A tryptophan on a strand of the target, ADP-ribosylation/crystallin J1, marked the spot where both chains of an antibody Fv met the protein. Around it lay a loop bearing proline and isoleucine, further strand residues and a helix with a second tryptophan. Every gain, loss or unchanged result described here, like every structure, was estimated by computation and not measured.

Target sequence: MKSDRTAQTPPTTTLWRPTGPQELALVEAADWRAWPPRLPEQPIFYPVLNEDYAIRIARDWNVPASGVGYVTRFEADTAFLARYPVQQAGGRTILELWVPAEELGEFNRHIVGRIEVVHEFRPQS

Starting design: VH: EVQLVQSGAEVKKPGSSVKVSCKASGGSEETYSDSWVRQAPGQGLEWMGVIDPLFGTTNYAQKFQGRVTITADESTSTAYMELSSLRSEDTAVYYCARSFGTGTAFFSWGQGTLVTVSS VL: NFMLTQPHSVSESPGKTVTISCTRSSGSITDSSVQWYQQRPGSAPTTVIYIDKRRLSGVPDRFSGSIDSSSNSASLTISGLKTEDEADYYCQSNDFDNDEIVFGGGTKLTVL

In silico complex, binder last:
């Protein structure tokens, strides 16, 4: 994790979320300050804890699915995030933070600053 | 909502192999992982392994290492589990189960596939 | 690897409350999240509780999950028991050290 290499408790934690154009349009409509609500069949909102994982999803998953993939980056209060489990597979640097869908509204209130697009991928031709 | 539909029941002889399919339809554009879980008659649930199709990586339970192979075909939205060197104690219902991302909670389950191993 | 131990069976009358335990044999129950699944006879499992105490959409609020670190266990509590609750219940957690998913042995709930 970038933020915890030498410090024990940074005030914010950097999170990334790969996404497609439909979700991103809703983030823009929320003035880049909030993630949209999940549908009933989507019980989990899961940002990721490293940029390379988000890049893999945006490039290799979102581009085939929707024609364009975005990597977003945002900061959230570290103390607040302690309530959510980190999901990982052993021996990999693939780290996800699982936020229950019904708690996403409160999660959004702990985002610090704006959600930023930091990468954009499109099909290679 | 994701629906997971598995291939039909199979009767196999000891020493042979079985390959069970699990086709996904519906659901969101979110990433996922697929696990295989079996249940012998009158017994509990037993996790066999998982595949993450985005990375093409698998993890197998120690008990099944060397006998189980889990694969996925993204073009058909289908996962497969192959169990080799079948024995009578491999008689069970085999389930596929899906989680979001690389997560460890299953939110969708297939209907199950009965595999009977008998001589 | 750790094990998750559940009672083999529990029974209780309609309208009453039952608690099904899930005890972790080594390491802490708080090291990873705990899920609960319901399996009615002849059917595939369905998800009731995820992340220790969160109910999946459509699950009645009479189902609740809890963690007790002092006894190193998770619990599923079902209040206002109905005959439709008669099923097998499995807890599940992760062994991050061995990269394995672990199920409890299962508990048969009988509603008499």
């Amino acid at each position: 994790m970038k933020s915890d290499r030498t410090a024990q408790t940074p005030p914010t934690t950097t999170l990334w979320r790969p996404t497609g154009p439909q979700e991103l349009a809703l983030v823009e409509a929320a003035d880049w300050r909030a993630w949209p609500p999940r549908l009933p069949e989507q019980p989990i909102f899961y940002p990721v804890l490293n940029e390379d994982y988000a890049i893999r999803i945006a490039r290799d998953w979102n581009v085939p699915a929707s024609g364009v993939g975005y990597v977003t980056r945002f900061e959230a209060d570290t103390a607040f995030l302690a309530r959510y489990p980190v999901q990982q597979a052993g021996g990999r640097t693939i780290l996800e933070l699982w936020v229950p869908a019904e708690e996403l509204g409160e999660f959004n209130r702990h985002i610090v600053g704006r959600i930023e697009v930091v990468h954009e991928f499109r099909p290679q031709s | 909502e994701v629906q997971l539909v598995q291939s039909g029941a199979e009767v196999k002889k000891p020493g042979s192999s079985v390959k069970v399919s699990c086709k996904a339809s519906g659901g969101s554009e979110e990433t996922y992982s697929d696990s295989w879980v079996r249940q012998a008659p009158g017994q509990g649930l037993e996790w066999m392994g998982v595949i993450d199709p985005l990375f093409g990586t698998t993890n197998y339970a120690q008990k099944f290492q060397g006998r189980v192979t889990i694969t996925a075909d993204e073009s058909t939205s289908t996962a497969y589990m192959e169990l080799s060197s079948l024995r009578s104690e491999d008689t069970a219902v085999y389930y596929c189960a899906r989680s979001f991302g690389t997560g460890t909670a299953f939110f969708s389950w297939g209907q199950g596939t009965l595999v009977t191993v008998s001589s | 690897n750790f094990m998750l131990t559940q009672p083999h069976s529990v029974s209780e009358s309609p309208g009453k409350t039952v608690t099904i335990s899930c005890t972790r044999s080594s390491g802490s129950i708080t090291d990873s999240s705990v899920q609960w699944y319901q399996q009615r006879p002849g059917s595939a499992p369905t998800t009731v509780i995820y992340i220790d105490k969160r109910r999946l959409s459509g699950v009645p609020d009479r189902f609740s999950g809890s963690i007790d670190s002092s006894s190193n266990s998770a619990s599923l509590t079902i209040s206002g028991l109905k005959t439709e609750d008669e099923a097998d219940y499995y807890c599940q957690s992760n062994d991050f050290d061995n990269d394995e998913i672990v199920f409890g042995g299962g508990t048969k709930l009988t509603v008499l």

Residues are numbered sequentially along each chain, not by an antibody scheme. Binder residues are labelled heavy or light, and all others belong to the target. At the start, Trp98 touched heavy Ala105, heavy Phe107 and light Ile51. CDR-H1 lay against Tyr46 and Trp61, with heavy Glu30 forming salt bridges to Arg17 and Arg38.

## Mutant 1: light Y50A and R54K

Light Y50A shortened a framework tyrosine that rested on Ile44 and Pro100 and hydrogen-bonded to the Pro43 backbone. Light R54K replaced a CDR-L2 arginine that touched Pro100 and formed a salt bridge with Glu103. For the binder carrying both, predicted association was disfavored relative to the starting design, which remained the working design. No reliable pose emerged, so contacts could not explain the result or divide it between the substitutions.

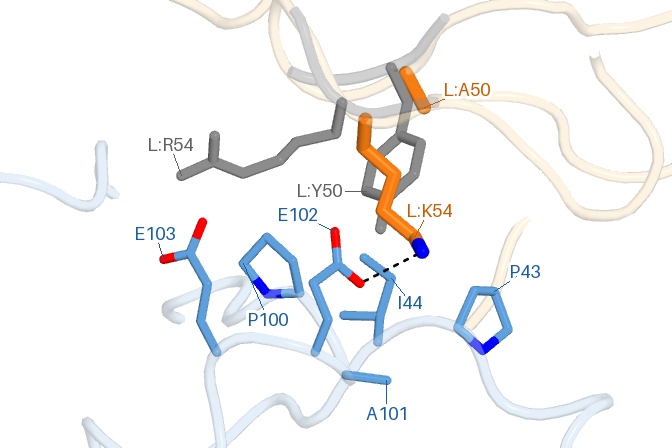
Light Y50A and R54K near Pro43, Ile44, Pro100 and Glu103, with old side chains gray, new ones orange and target residues blue. Each close-up shows one of several predicted models, with close polar atoms joined by dashes; the text goes by what most predictions agree on, which may be fewer bonds.

## Mutant 2: light I51E

Light I51E put a carboxylate in CDR-L2, where isoleucine had packed against Pro85 and Trp98. The computational estimate was that it greatly weakened binding. The mutant could not be placed on the target with confidence. A charged group was presumably costly to desolvate against these largely nonpolar rings.

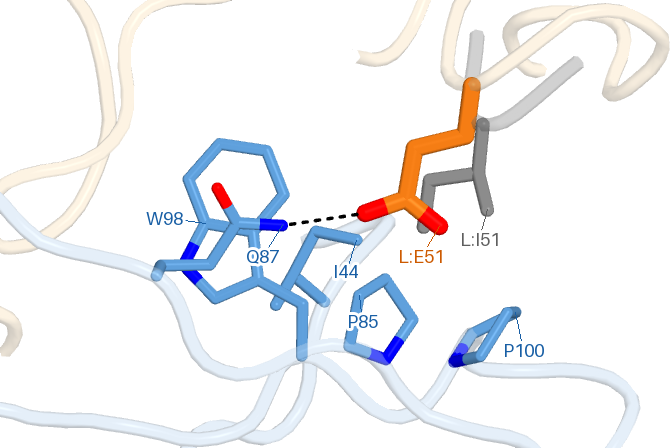
Light I51E beside Ile44, Pro85, Trp98 and Pro100.

## Mutant 3: light Y50G

Light Y50G removed the entire side chain that had met Pro43, Ile44 and Pro100. Per the model, it probably impaired recognition of the target severely. Again no dependable pose was obtained. Loss of the aromatic surface and its hydroxyl was a plausible cause, and glycine may also have loosened the backbone.

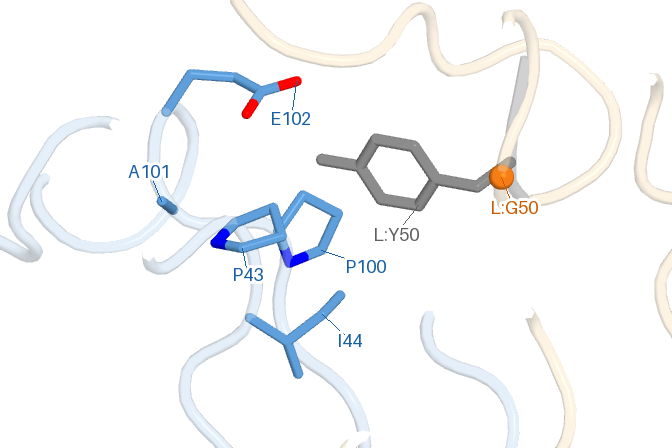
Light Y50G, laid onto the earlier design's pose, near Pro43, Ile44 and Pro100.

## Mutant 4: heavy G26K and light F96D

Heavy G26K altered a CDR-H1 glycine with no stable target contact, and light F96D replaced a CDR-L3 phenylalanine that grazed Gln88. Our calculations indicated that the pair favored complex formation, and this mutant became the working design.

Heavy Lys26 just reached Glu41, while light Asp96 held no persistent contact. Heavy Ser28 lost its packing against Gln42 and gained a backbone hydrogen bond to Trp61. A positive charge near Glu41 or the removal of a little-used hydrophobic ring might have helped, but neither substitution was tested alone.

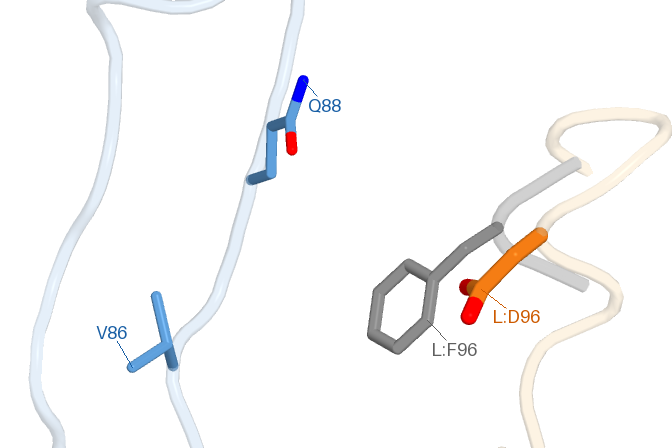
Light F96D near Val86 and Gln88.

## Mutant 5: heavy E29S and F100Y

Heavy E29S shortened a CDR-H1 glutamate that brushed Gln22, Trp61 and Asn62. Heavy F100Y added a hydroxyl to a CDR-H3 ring lying against Pro43. Predicted affinity went down, and neither substitution was kept.

Heavy Ser29 hydrogen-bonded to Gln42, and heavy Tyr100 engaged Tyr46 through packing and a backbone hydrogen bond. However, heavy Thr31 lost its hydrogen bonds to Tyr46, and heavy Leu54 left Arg56. The new interactions may have displaced a better arrangement.

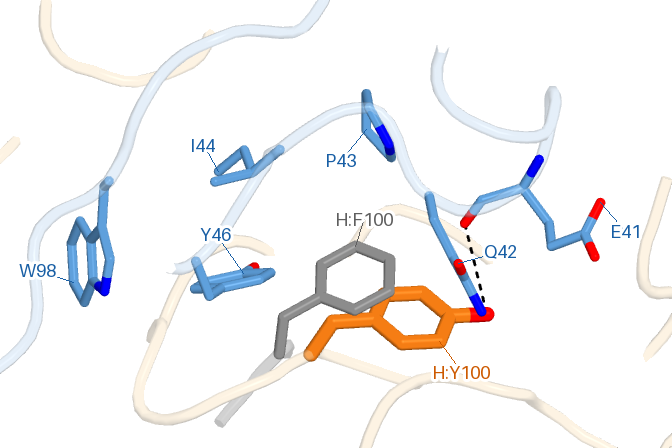
Heavy F100Y among Gln42, Pro43, Ile44, Tyr46 and Trp98.

## Mutant 6: heavy T102V

Heavy T102V exchanged a hydroxyl for a methyl group in CDR-H3. The threonine had touched Ala89 and made both backbone and side-chain hydrogen bonds to Glu96. For the binder carrying this substitution, computed association was favored over the working design, and it was carried forward.

Valine kept the backbone bond and packed against Gln87, Gln88, Ala89, Ile94 and Glu96. Because the two side chains are similar in shape, the result suggested that nonpolar packing was worth more here than the hydroxyl's hydrogen bond.

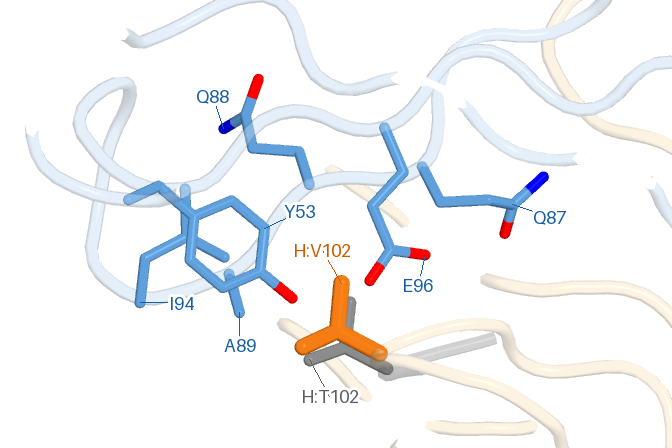
Heavy T102V with Gln87, Gln88, Ala89, Ile94 and Glu96.

## Mutant 7: heavy F55V

Heavy F55V removed a CDR-H2 ring that lay against Tyr53, Arg56 and Ile94. The estimate was that binding remained about unchanged, and the working design was retained. Valine made no lasting contact, while light Ile51 lost its packing with Trp98 and light Leu56 with Pro43. The contacts did not explain why these losses were tolerated.

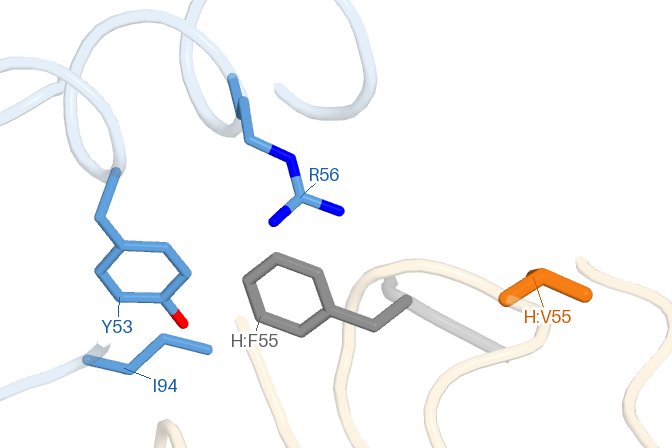
Heavy F55V near Tyr53, Arg56 and Ile94.

## Mutant 8: heavy G101Y

Heavy G101Y introduced a large ring at a CDR-H3 glycine that only skimmed Tyr46 and Glu96. Per the model, recognition was probably much impaired.

The tyrosine packed against Tyr46, Ala89 and Glu96 and hydrogen-bonded to Tyr53, but neighboring heavy Val102 lost Gln87 and Ala89. The ring may have crowded the valine or strained a loop conformation that suited glycine, outweighing its own contacts.

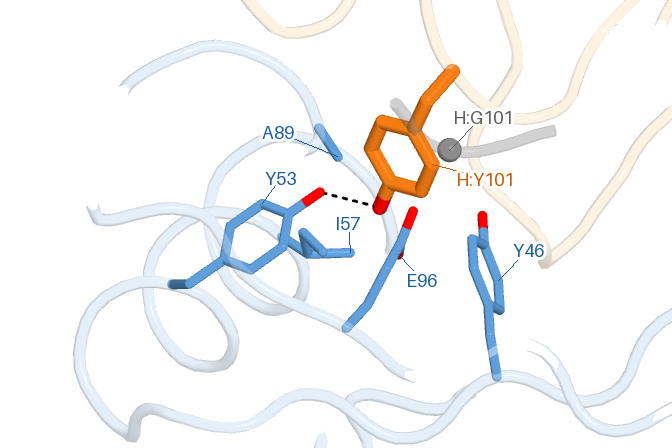
Heavy G101Y among Tyr46, Tyr53, Ala89 and Glu96.

## Mutant 9: heavy V102L and light I51W

Heavy V102L enlarged the valine lying on Gln87, Gln88, Ala89, Ile94 and Glu96, and light I51W enlarged the isoleucine on Pro85 and Trp98. Our calculations indicated that together they strongly disfavored complex formation.

Leucine kept the valine's partners. The new tryptophan touched Ile44, Trp98 and Pro100 but not Pro85, and heavy Ala105 and heavy Phe107 both lost Trp98. This suggested crowding around Trp98, although a cost from leucine could not be excluded.

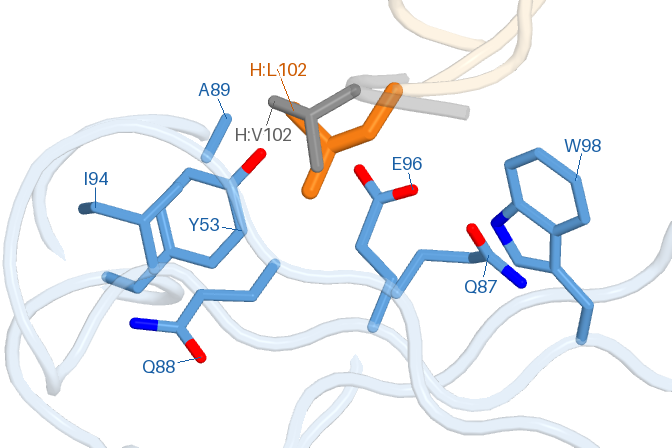
Heavy V102L with Gln87, Gln88, Ala89, Ile94 and Glu96.

## Mutant 10: heavy F107Y

Heavy F107Y added a hydroxyl to the CDR-H3 ring seated among Pro43, Ile44 and Trp98. Predicted affinity fell sharply. The tyrosine maintained no target contact, and light Leu56 lost Pro43, although heavy Phe100 gained Ile44. This hydrophobic patch probably offered the hydroxyl neither room nor a hydrogen-bond partner.

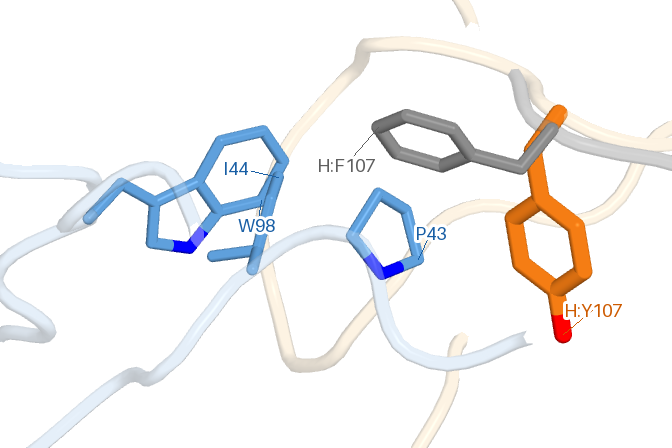
Heavy F107Y beside Pro43, Ile44 and Trp98.

## Mutant 11: light Y50L

Light Y50L put an aliphatic side chain in place of the tyrosine, which in the working design now packed only against Ile44. For this binder, modelled association was strongly disfavored relative to the working design.

Leucine found no stable contact, heavy Phe107 lost Pro43, and heavy Ser28 and heavy Glu29 lost their backbone bonds to Trp61. Alongside the alanine and glycine mutants, this suggested that the position needed the reach or flat ring of tyrosine, beyond hydrophobicity alone.

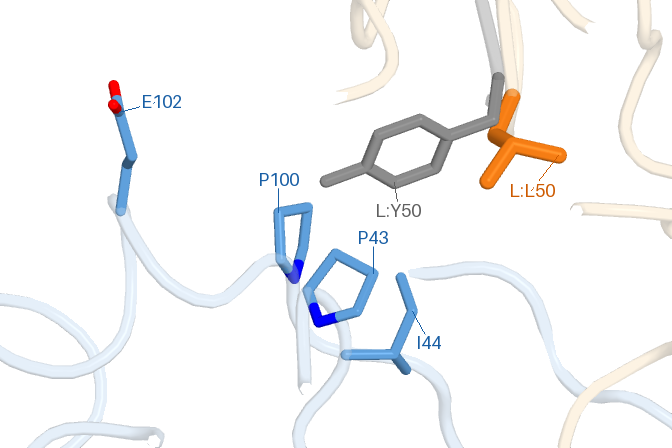
Light Y50L near Pro43, Ile44, Pro100 and Glu102.

## Mutant 12: heavy D52F

Heavy D52F replaced a CDR-H2 aspartate that had no consistent target contact. The prediction was that it strengthened binding, and the substitution entered the working design. Phenylalanine reached Ala89, and heavy Thr104 gained a backbone hydrogen bond to Gln87. The ring may have extended the nonpolar surface near heavy Val102, or removing the charge may have eased desolvation.

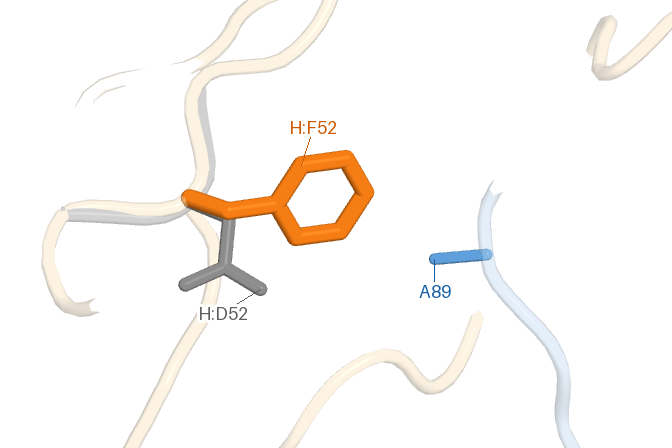
Heavy D52F beside Ala89.

## Mutant 13: light D99I

Light D99I changed a CDR-L3 aspartate in glancing contact with Gln88 and Gly90. Per the model, it probably left recognition intact, and it was not adopted.

Isoleucine made no regular contact. Light Asp97 and light Asn98 gained hydrogen bonds to Gln88, while heavy Phe52 lost Ala89 and heavy Thr104 lost its bond to Gln87. These changes may have roughly cancelled.

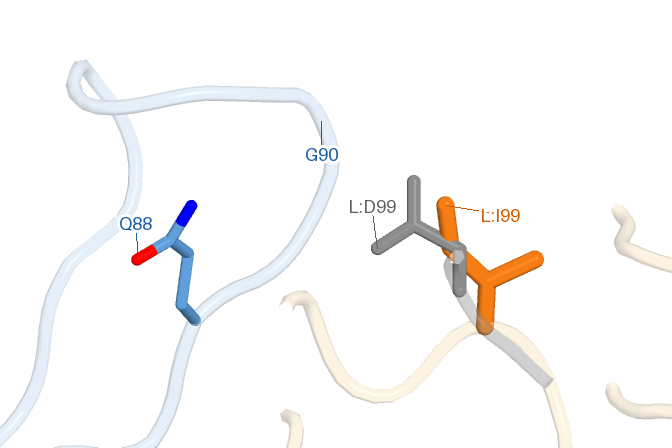
Light D99I near Gln88 and Gly90.

## Mutant 14: heavy S99M

Heavy S99M lengthened a CDR-H3 serine that lightly touched Trp98. Our calculations indicated that it disfavored complex formation, so serine was retained.

Methionine did not settle on the target. Heavy Lys26 gained a salt bridge with Glu41, but heavy Ala105 lost Trp98, heavy Phe52 lost Ala89 and heavy Thr104 lost its bond to Gln87. The longer side chain probably shifted CDR-H3.

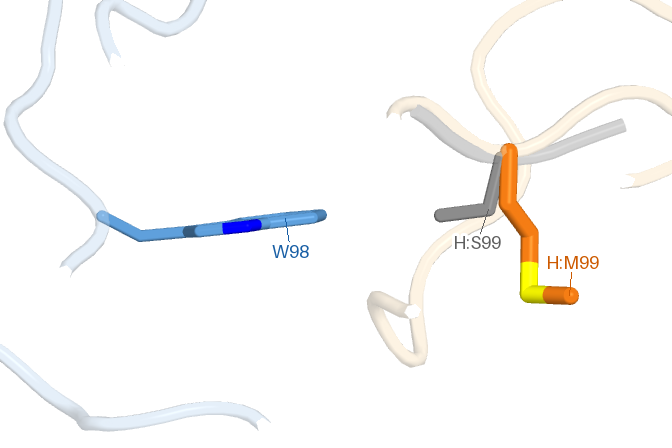
Heavy S99M beside Trp98.

## The resulting design and the target's preferences

Mutant 12 ranked highest, combining heavy G26K, D52F and T102V with light F96D. It was predicted to bind far better than the starting design, and its interface was modelled with confidence.

Final design: VH: EVQLVQSGAEVKKPGSSVKVSCKASKGSEETYSDSWVRQAPGQGLEWMGVIFPLFGTTNYAQKFQGRVTITADESTSTAYMELSSLRSEDTAVYYCARSFGVGTAFFSWGQGTLVTVSS VL: NFMLTQPHSVSESPGKTVTISCTRSSGSITDSSVQWYQQRPGSAPTTVIYIDKRRLSGVPDRFSGSIDSSSNSASLTISGLKTEDEADYYCQSNDDDNDEIVFGGGTKLTVL

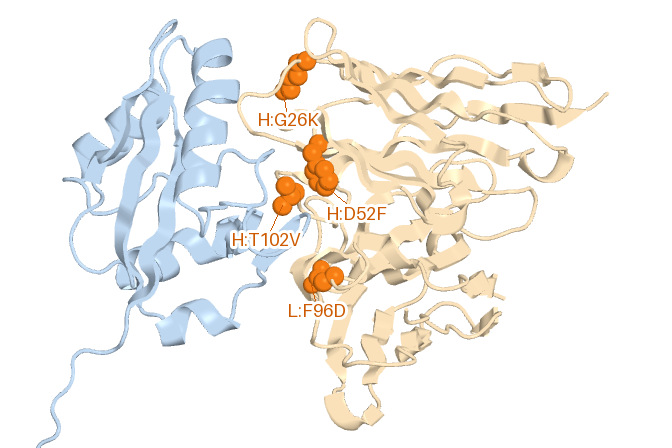
The whole final complex, with the target pale blue, the binder pale orange and side chains that differ from the start as orange spheres.

The predictions favored closely fitted hydrophobic side chains around Pro43, Ile44, Pro85 and Trp98: phenylalanine at heavy 107, tyrosine at light 50 and isoleucine at light 51. Near Ala89, they favored compact, nonpolar valine at heavy 102 and phenylalanine at heavy 52. The polar contacts of heavy Glu30, heavy Thr31 and light Arg54 remained in the final design, though none was tested individually. Heavy 55 and light 99 tolerated the substitutions tried.

The predictions argued against added bulk at heavy 99 or 101, a hydroxyl on the heavy 107 ring, a negative charge at light 51 and smaller nonaromatic residues at light 50. They also disfavored enlarging heavy 102 and light 51 together.